Redesigning a minibinder against a PqqD family protein

The target was a bacterial protein of the PqqD family, or possibly one domain of it. Its site combined a set of strands, carrying Arg14, Val21, Tyr30 and Ser32, with a loop bearing Asp34 and a neighboring helical surface that included Ile36, Leu76 and Glu83.

Target sequence: MTSLYSINPDLAWRVIDNEVVILKIKTTTYYSLDPIGTFIWKRMEKTPKTREEILKSILEEFEVENTTASNDLDELIADLVREELILESAA

Starting binder sequence: MSEKEAEEAIKAALFRPIMAMIRSGELKVESMSEDMLDLVLRLAADFLRRRRKGKPRPIEKGGNQ

Predicted complex (target, then binder):
């Protein structure tokens, strides 16, 4: 099954000094992502994306091995879903 | 106390009350001007940056506890 990932609409966020800062409105929990995480976050800014679409963007933008990018992306997606910063749905 | 130190003290003093008002519902994020929301998120970024040691981690988390 292919998943789509989208930014949780119940958040407030801004890019500040090339890092995204996110506020969960209901709990006032807040987060920042590093520059690579910010790049990944911004891929979902306008439309939901599959893991594969995001990975393709990473490989096009950065000189990085597929396996390394894939593992790092999977780890970040898992963290973002766990914190409910992005939502997972069926494609 | 320098002017910059006073500004930082004021920002720090405002962050927690503002976050408490958001958590309680007294202040609706939807009602904030763009400038106010930018300020709140810049304060959050400042707090996360001050507590960070070494390299940034992929995701940094903070909260009003």
């Amino acid at each position: 099954m292919t998943s789509l990932y989208s930014i949780n609409p119940d958040l407030a966020w801004r890019v500040i000094d090339n890092e995204v800062v996110i506020l969960k409105i209901k709990t006032t929990t807040y987060y920042s992502l590093d520059p690579i995480g910010t790049f990944i976050w911004k891929r979902m800014e306008k439309t939901p994306k599959t893991r594969e679409e995001i990975l393709k963007s990473i490989l096009e933008e950065f000189e990085v091995e597929n396996t390394t990018a894939s593992n790092d992306l999977d780890e970040l997606i898992a963290d973002l879903v766990r914190e409910e910063l992005i939502l997972e749905s069926a494609a | 106390m320098s002017e910059k130190e006073a500004e930082e003290a004021i920002k720090a003093a405002l962050f927690r009350p503002i976050m408490a008002m958001i958590r309680s519902g007294e202040l609706k994020v939807e009602s904030m001007s763009e400038d106010m929301l930018d300020l709140v998120l810049r304060l959050a970024a400042d707090f996360l940056r001050r507590r960070r040691k070494g390299k940034p981690r992929p995701i940094e988390k903070g909260g009003n506890q």

The 65-residue binder laid two helices against the target's strands, and a short strand near its end made backbone hydrogen bonds to target Tyr30 and Ser32. Each round altered the best design so far, called the parent. All structures and effects on binding were computed, and none was tested by experiment.

Round 1 changed arginine 23 to lysine, proline 58 to arginine, glutamate 60 to asparagine and asparagine 64 to serine, after which the binder was predicted to bind more tightly. In the loop before the binder's strand, Arg58 kept the backbone hydrogen bond to target Asp34, added a salt bridge to it, and rested against target Ile36, Gly37 and Leu76. On the strand, Asn60 added a hydrogen bond to target Ser32. Binder positions 23 and 64 both loosened from target Thr28. The new contacts at 58 and 60 probably explained the gain, though no single change could be credited. This design became the parent.

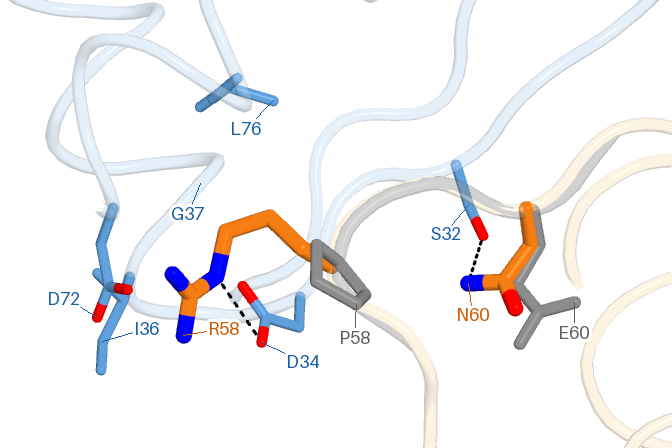
Proline 58 to arginine and glutamate 60 to asparagine are shown near target Ser32, Asp34, Ile36 and Leu76, with old side chains gray, new ones orange and target residues blue. Dashes in these pictures mark polar contacts in a single prediction; a bond that most other predictions lack is treated as absent in the text.

Round 2 changed aspartate 46 to glutamate in the second helix, and predicted affinity came out about even with the parent's. Neither acid made lasting contact with the target. Binder Asp38 lost its salt bridge to target Arg14 at no evident cost, and the parent was kept.

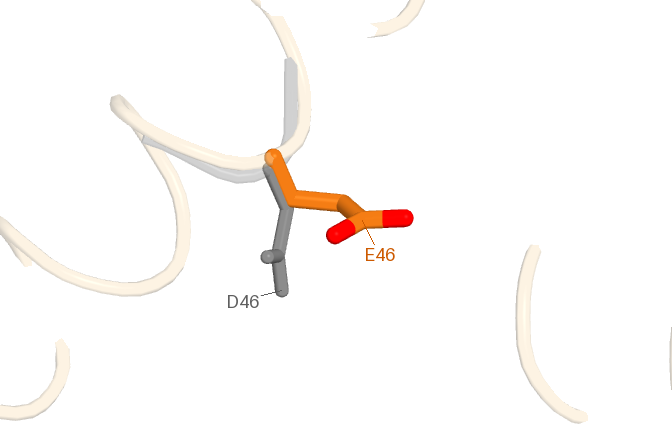
Aspartate 46 to glutamate is shown with no target residue close enough to draw.

Round 3 combined phenylalanine 15 to methionine, isoleucine 22 to aspartate, arginine 58 to tyrosine and glycine 62 to isoleucine, which appeared highly detrimental to modeled binding. The variant could not be placed reliably, so its contacts were unknown. In the parent, Phe15 and Ile22 of the first helix had covered target Tyr30 and Thr28, and Gly62 had paired with the Tyr30 backbone. Disturbing these or removing the charge at 58 could each have hurt. The changes were dropped.

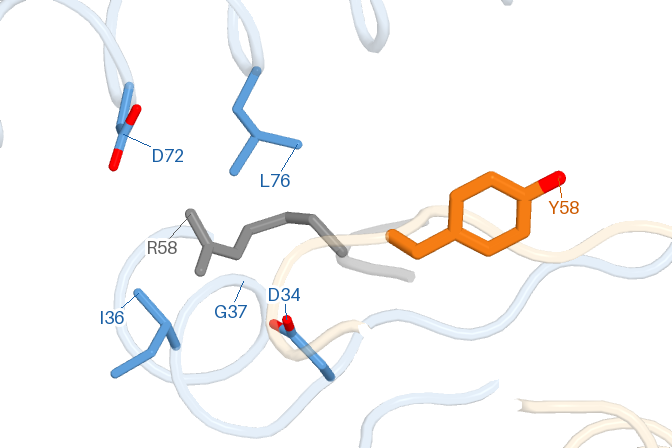
Arginine 58 to tyrosine is shown near target Asp34, Ile36 and Leu76.

Round 4 changed leucine 41 to alanine and asparagine 60 to glutamate, and the binder was expected to bind far less tightly. From the second helix, Leu41 had spanned target Ala12, Trp13, Arg14, Val21 and Leu23. Alanine reached only Arg14, Ile16 and Val21, and binder Leu37, Ala45 and Arg49 each lost a contact. Glu60 gave up the extra hydrogen bond to target Ser32. A smaller hydrophobic anchor plausibly loosened the helix, although the two changes were not separated. The parent stayed.

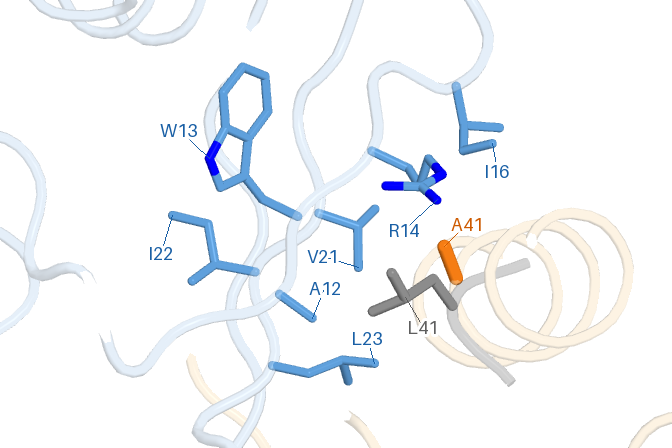
Leucine 41 to alanine is shown against target Ala12, Trp13, Arg14, Val21 and Leu23.

Round 5 changed isoleucine 22 to valine, arginine 58 to phenylalanine, isoleucine 59 to leucine and lysine 61 to aspartate. Computed affinity came out far behind the parent's. Phe58 and Leu59 both found packing on the target's helices, but the salt bridges from binder 58 to target Asp34 and from binder 61 to target Glu83 vanished, and Val22 no longer held target Thr28. Nonpolar contact apparently could not replace charge pairing on this acidic surface, and the variant was set aside.

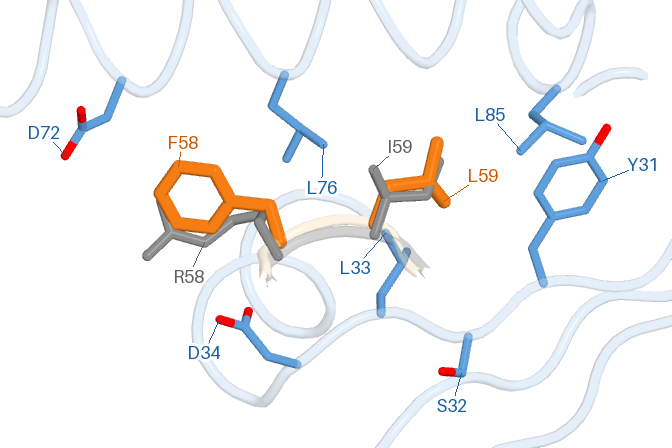
Arginine 58 to phenylalanine and isoleucine 59 to leucine are shown near target Tyr31, Leu33, Asp34 and Leu76.

Round 6 combined lysine 23 to asparagine, arginine 49 to histidine, asparagine 60 to leucine and glycine 62 to phenylalanine, which appeared very damaging to predicted binding. His49, in the second helix, lost the salt bridge to target Asp17. Leu60 kept only its backbone bond to target Ser32, though binder Arg52 gained a bond there. Phe62 leaned on target Tyr30 while binder Ile59 left target Tyr31, suggesting that the bulkier strand sat differently. Nothing was carried forward.

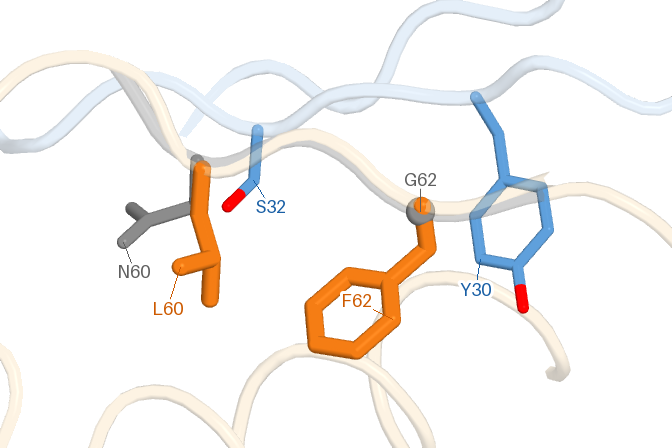
Asparagine 60 to leucine and glycine 62 to phenylalanine are shown beside target Tyr30 and Ser32.

Round 7 changed lysine 23 to arginine and arginine 57 to histidine, leaving a binder predicted to bind about as tightly as the parent. Arg23, in the first helix, regained its hydrogen bond to target Thr28, while loop position 57 only grazed target Asp34 either way. The restored bond seemed worth little, and the parent stood.

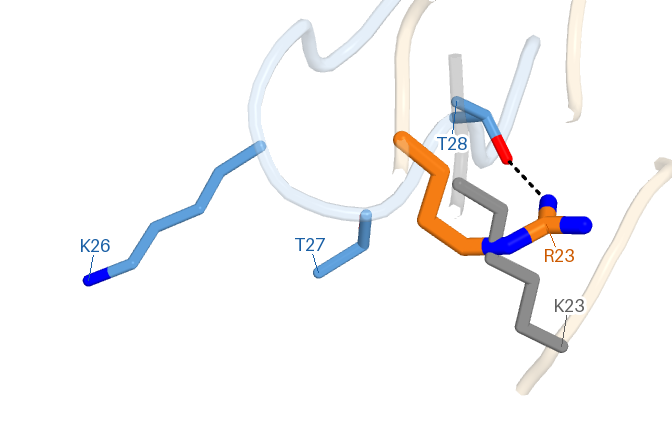
Lysine 23 to arginine is shown near target Lys26, Thr27 and Thr28.

Round 8 changed methionine 19 to phenylalanine and leucine 37 to glutamine, and modeled affinity came out behind. In the first helix, Phe19 kept contact with target Tyr30 but lost Thr28. In the second, Gln37 traded packing against target Ala12 and Arg14 for a hydrogen bond to Arg14. That bond probably did not repay the lost packing, and both changes were discarded.

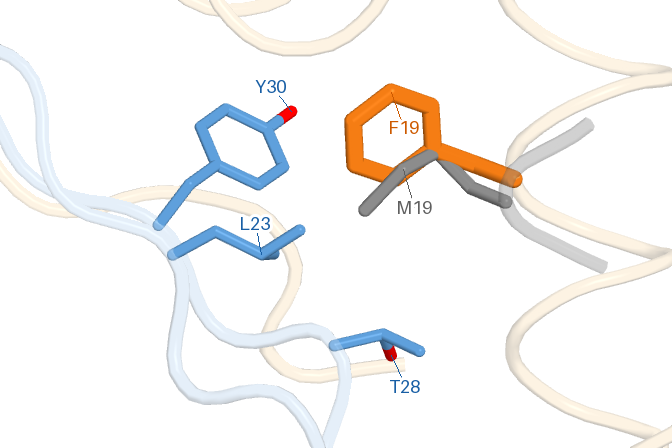
Methionine 19 to phenylalanine is shown near target Leu23, Thr28 and Tyr30.

Round 9 changed serine 31 to aspartate, which appeared inconsequential for predicted binding. This position, in the loop between the binder's helices, had no steady partner before or after. Binder Lys23 settled against target Thr28 without clear benefit, and the parent remained.

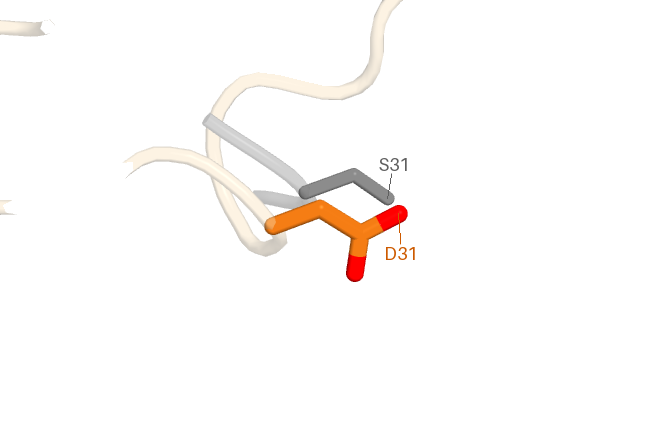
Serine 31 to aspartate is shown with no target residue in drawing range.

Round 10 changed leucine 39 to tyrosine and phenylalanine 47 to glutamate, both in the second helix, and the binder was predicted to bind more tightly. Position 39 stayed off the interface. Phe47 had only brushed target Tyr30, whereas Glu47 lay against it, as glutamate's methylene groups allow. Elsewhere, binder Lys23 gained target Thr28, while binder Met19 and Arg58 lost target Tyr30 and Gly37, respectively. A closer fit at 47 may have helped, but neither change was tried alone. Both entered the new parent.

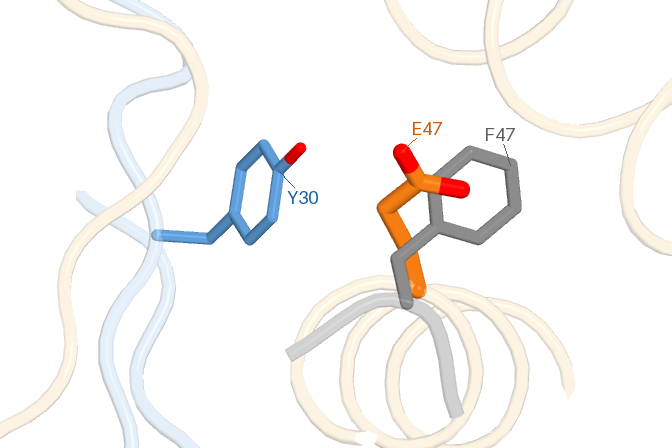
Phenylalanine 47 to glutamate is shown beside target Tyr30.

Round 11 changed aspartate 38 to glutamine, leucine 41 to valine, arginine 58 to glutamate and asparagine 60 to tyrosine. Predicted affinity fell far behind the parent's, and no trustworthy arrangement of the complex emerged. The changes removed the charges that had paired with target Arg14 and Asp34, shortened the anchor at 41 and replaced the partner of target Ser32. Any of these might have contributed, and the parent was retained.

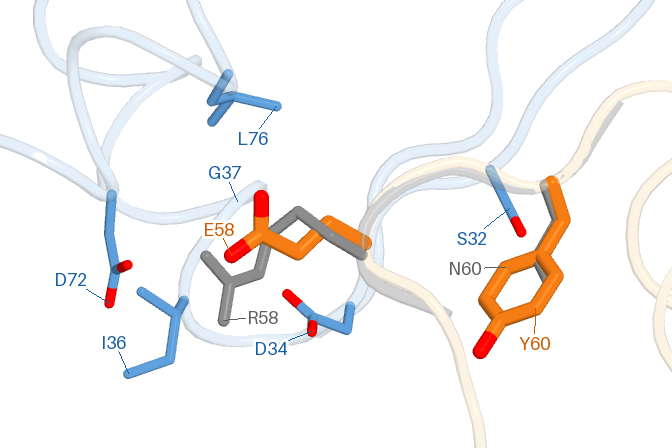
Arginine 58 to glutamate and asparagine 60 to tyrosine are shown near target Ser32, Asp34, Ile36 and Leu76.

Round 12 changed proline 17 to tyrosine, which appeared beneficial to computed binding. Neither residue held on to the target, so direct contact did not explain the gain. Proline lacks the backbone amide hydrogen that a helix uses, and replacing it may have steadied the first helix. On that helix, Met19 picked up target Leu23 while Lys23 released target Thr28. This design became the parent.

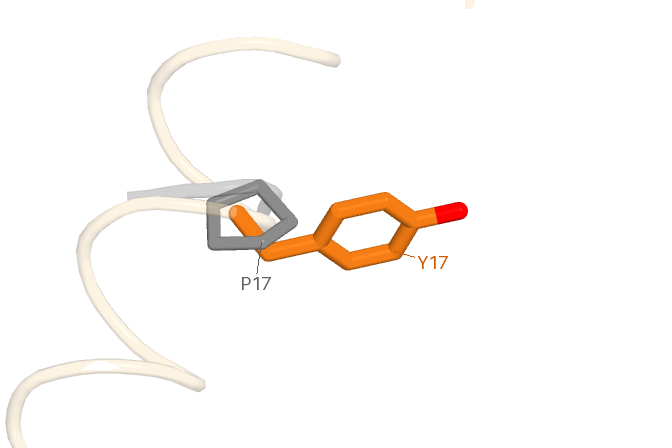
Proline 17 to tyrosine is shown with no target residue near enough to include.

Round 13 changed phenylalanine 15 to tyrosine, methionine 19 to asparagine, alanine 44 to isoleucine and arginine 58 to aspartate, and the binder was expected to bind much less tightly. Asp58 put a negative charge beside target Asp34, turning a salt bridge into likely repulsion. Tyr15, Asn19 and Ile44 all touched target Tyr30, but binder Glu47 and Leu48 lost it, perhaps through crowding. Asn19 also gave up target Leu23 and Thr28. The set was dropped.

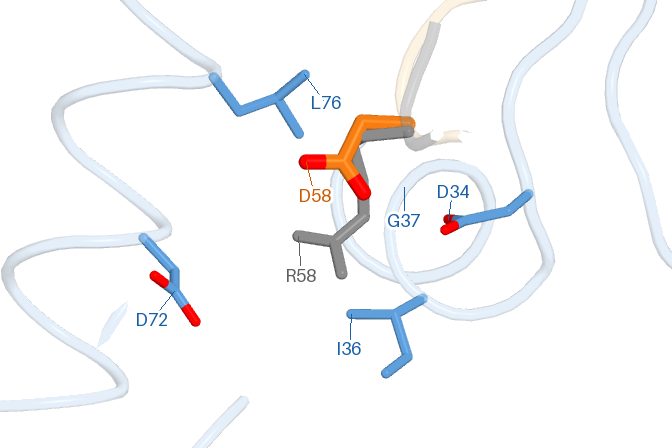
Arginine 58 to aspartate is shown near target Asp34, Ile36, Asp72 and Leu76.

Round 14 changed lysine 55 to glutamate, and computed affinity came out roughly even. Neither side chain at this loop position engaged the target, which probably explained why reversing the charge mattered so little. The parent was unchanged.

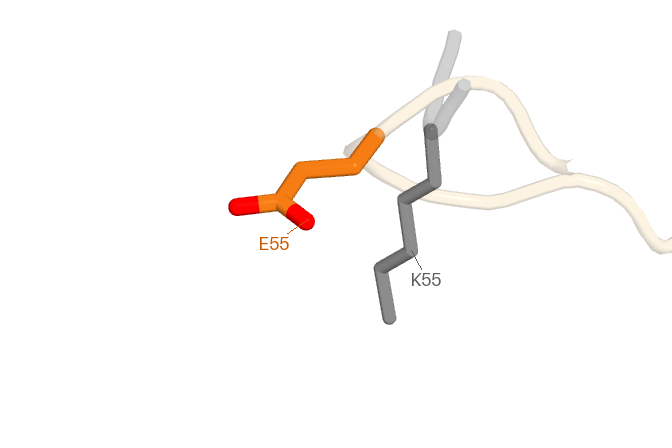
Lysine 55 to glutamate is shown with no target residue close enough to appear.

Round 15 changed arginine 51 to lysine, which appeared to make little difference to modeled binding. From the second helix, Arg51 had hydrogen-bonded to target Tyr30, which lysine scarcely reached. That bond seemed dispensable, though the parent kept its arginine.

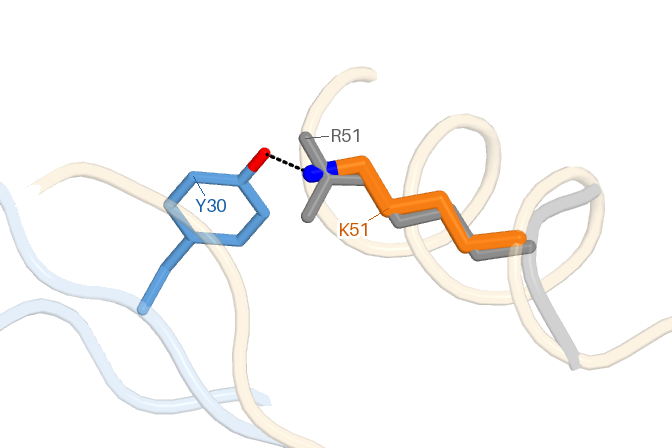
Arginine 51 to lysine is shown beside target Tyr30.

Round 16 changed alanine 44 to leucine, and the binder was predicted to bind less tightly. Ala44, in the second helix, had touched only target Tyr30. Leucine also reached target Val21 and Leu23, but binder Met19 lost its hold on Leu23. The larger side chain probably crowded a space that was already well filled, and it was not kept.

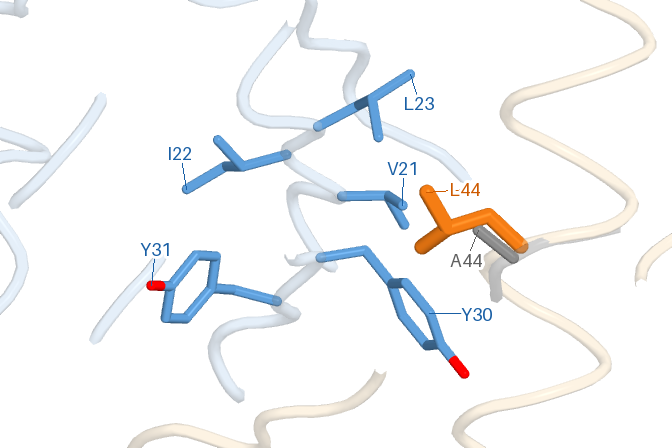
Alanine 44 to leucine is shown against target Val21, Leu23 and Tyr30.

The best design was the one from round 12, predicted to bind far better than the starting binder. It carried Tyr17, Lys23, Tyr39, Glu47, Arg58, Asn60 and Ser64, and its interface was modeled with confidence.

Final binder sequence: MSEKEAEEAIKAALFRYIMAMIKSGELKVESMSEDMLDYVLRLAADELRRRRKGKPRRINKGGSQ

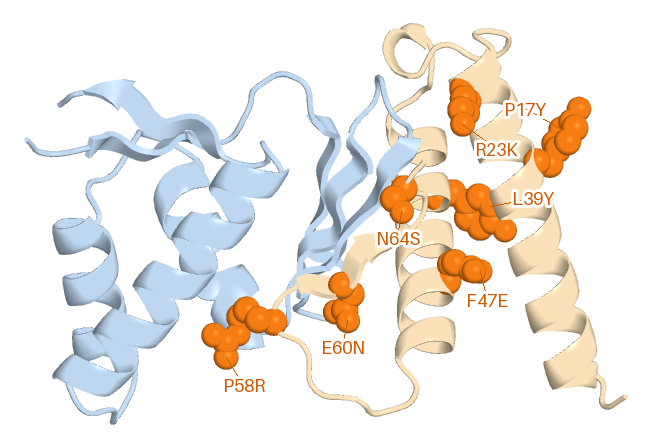
The whole final complex is shown with the target pale blue, the binder pale orange and the side chains that differ from the start as orange spheres.

The predictions favored a binder whose residues 58 to 62 paired with the target's backbone and complemented its side chains: arginine at 58 for target Asp34, a hydrophobic residue at 59, asparagine at 60 for target Ser32, lysine at 61 for target Glu83, and glycine at 62. On the helices, they favored leucines at 37 and 41 over the target's strands, nonpolar residues at 15, 19 and 22, and a small alanine at 44, which joined Glu47 and Leu48 around target Tyr30. Tyrosine was preferred to proline at 17, while the swaps at 31, 46, 51 and 55 mattered little. Most of the preferences rested on grouped changes, with those at 17 and 44 tested alone. Within that limit, the predictions argued against acids at 58 or 61, bulky residues at 44, 60 or 62, and making the hydrophobic anchors smaller or polar.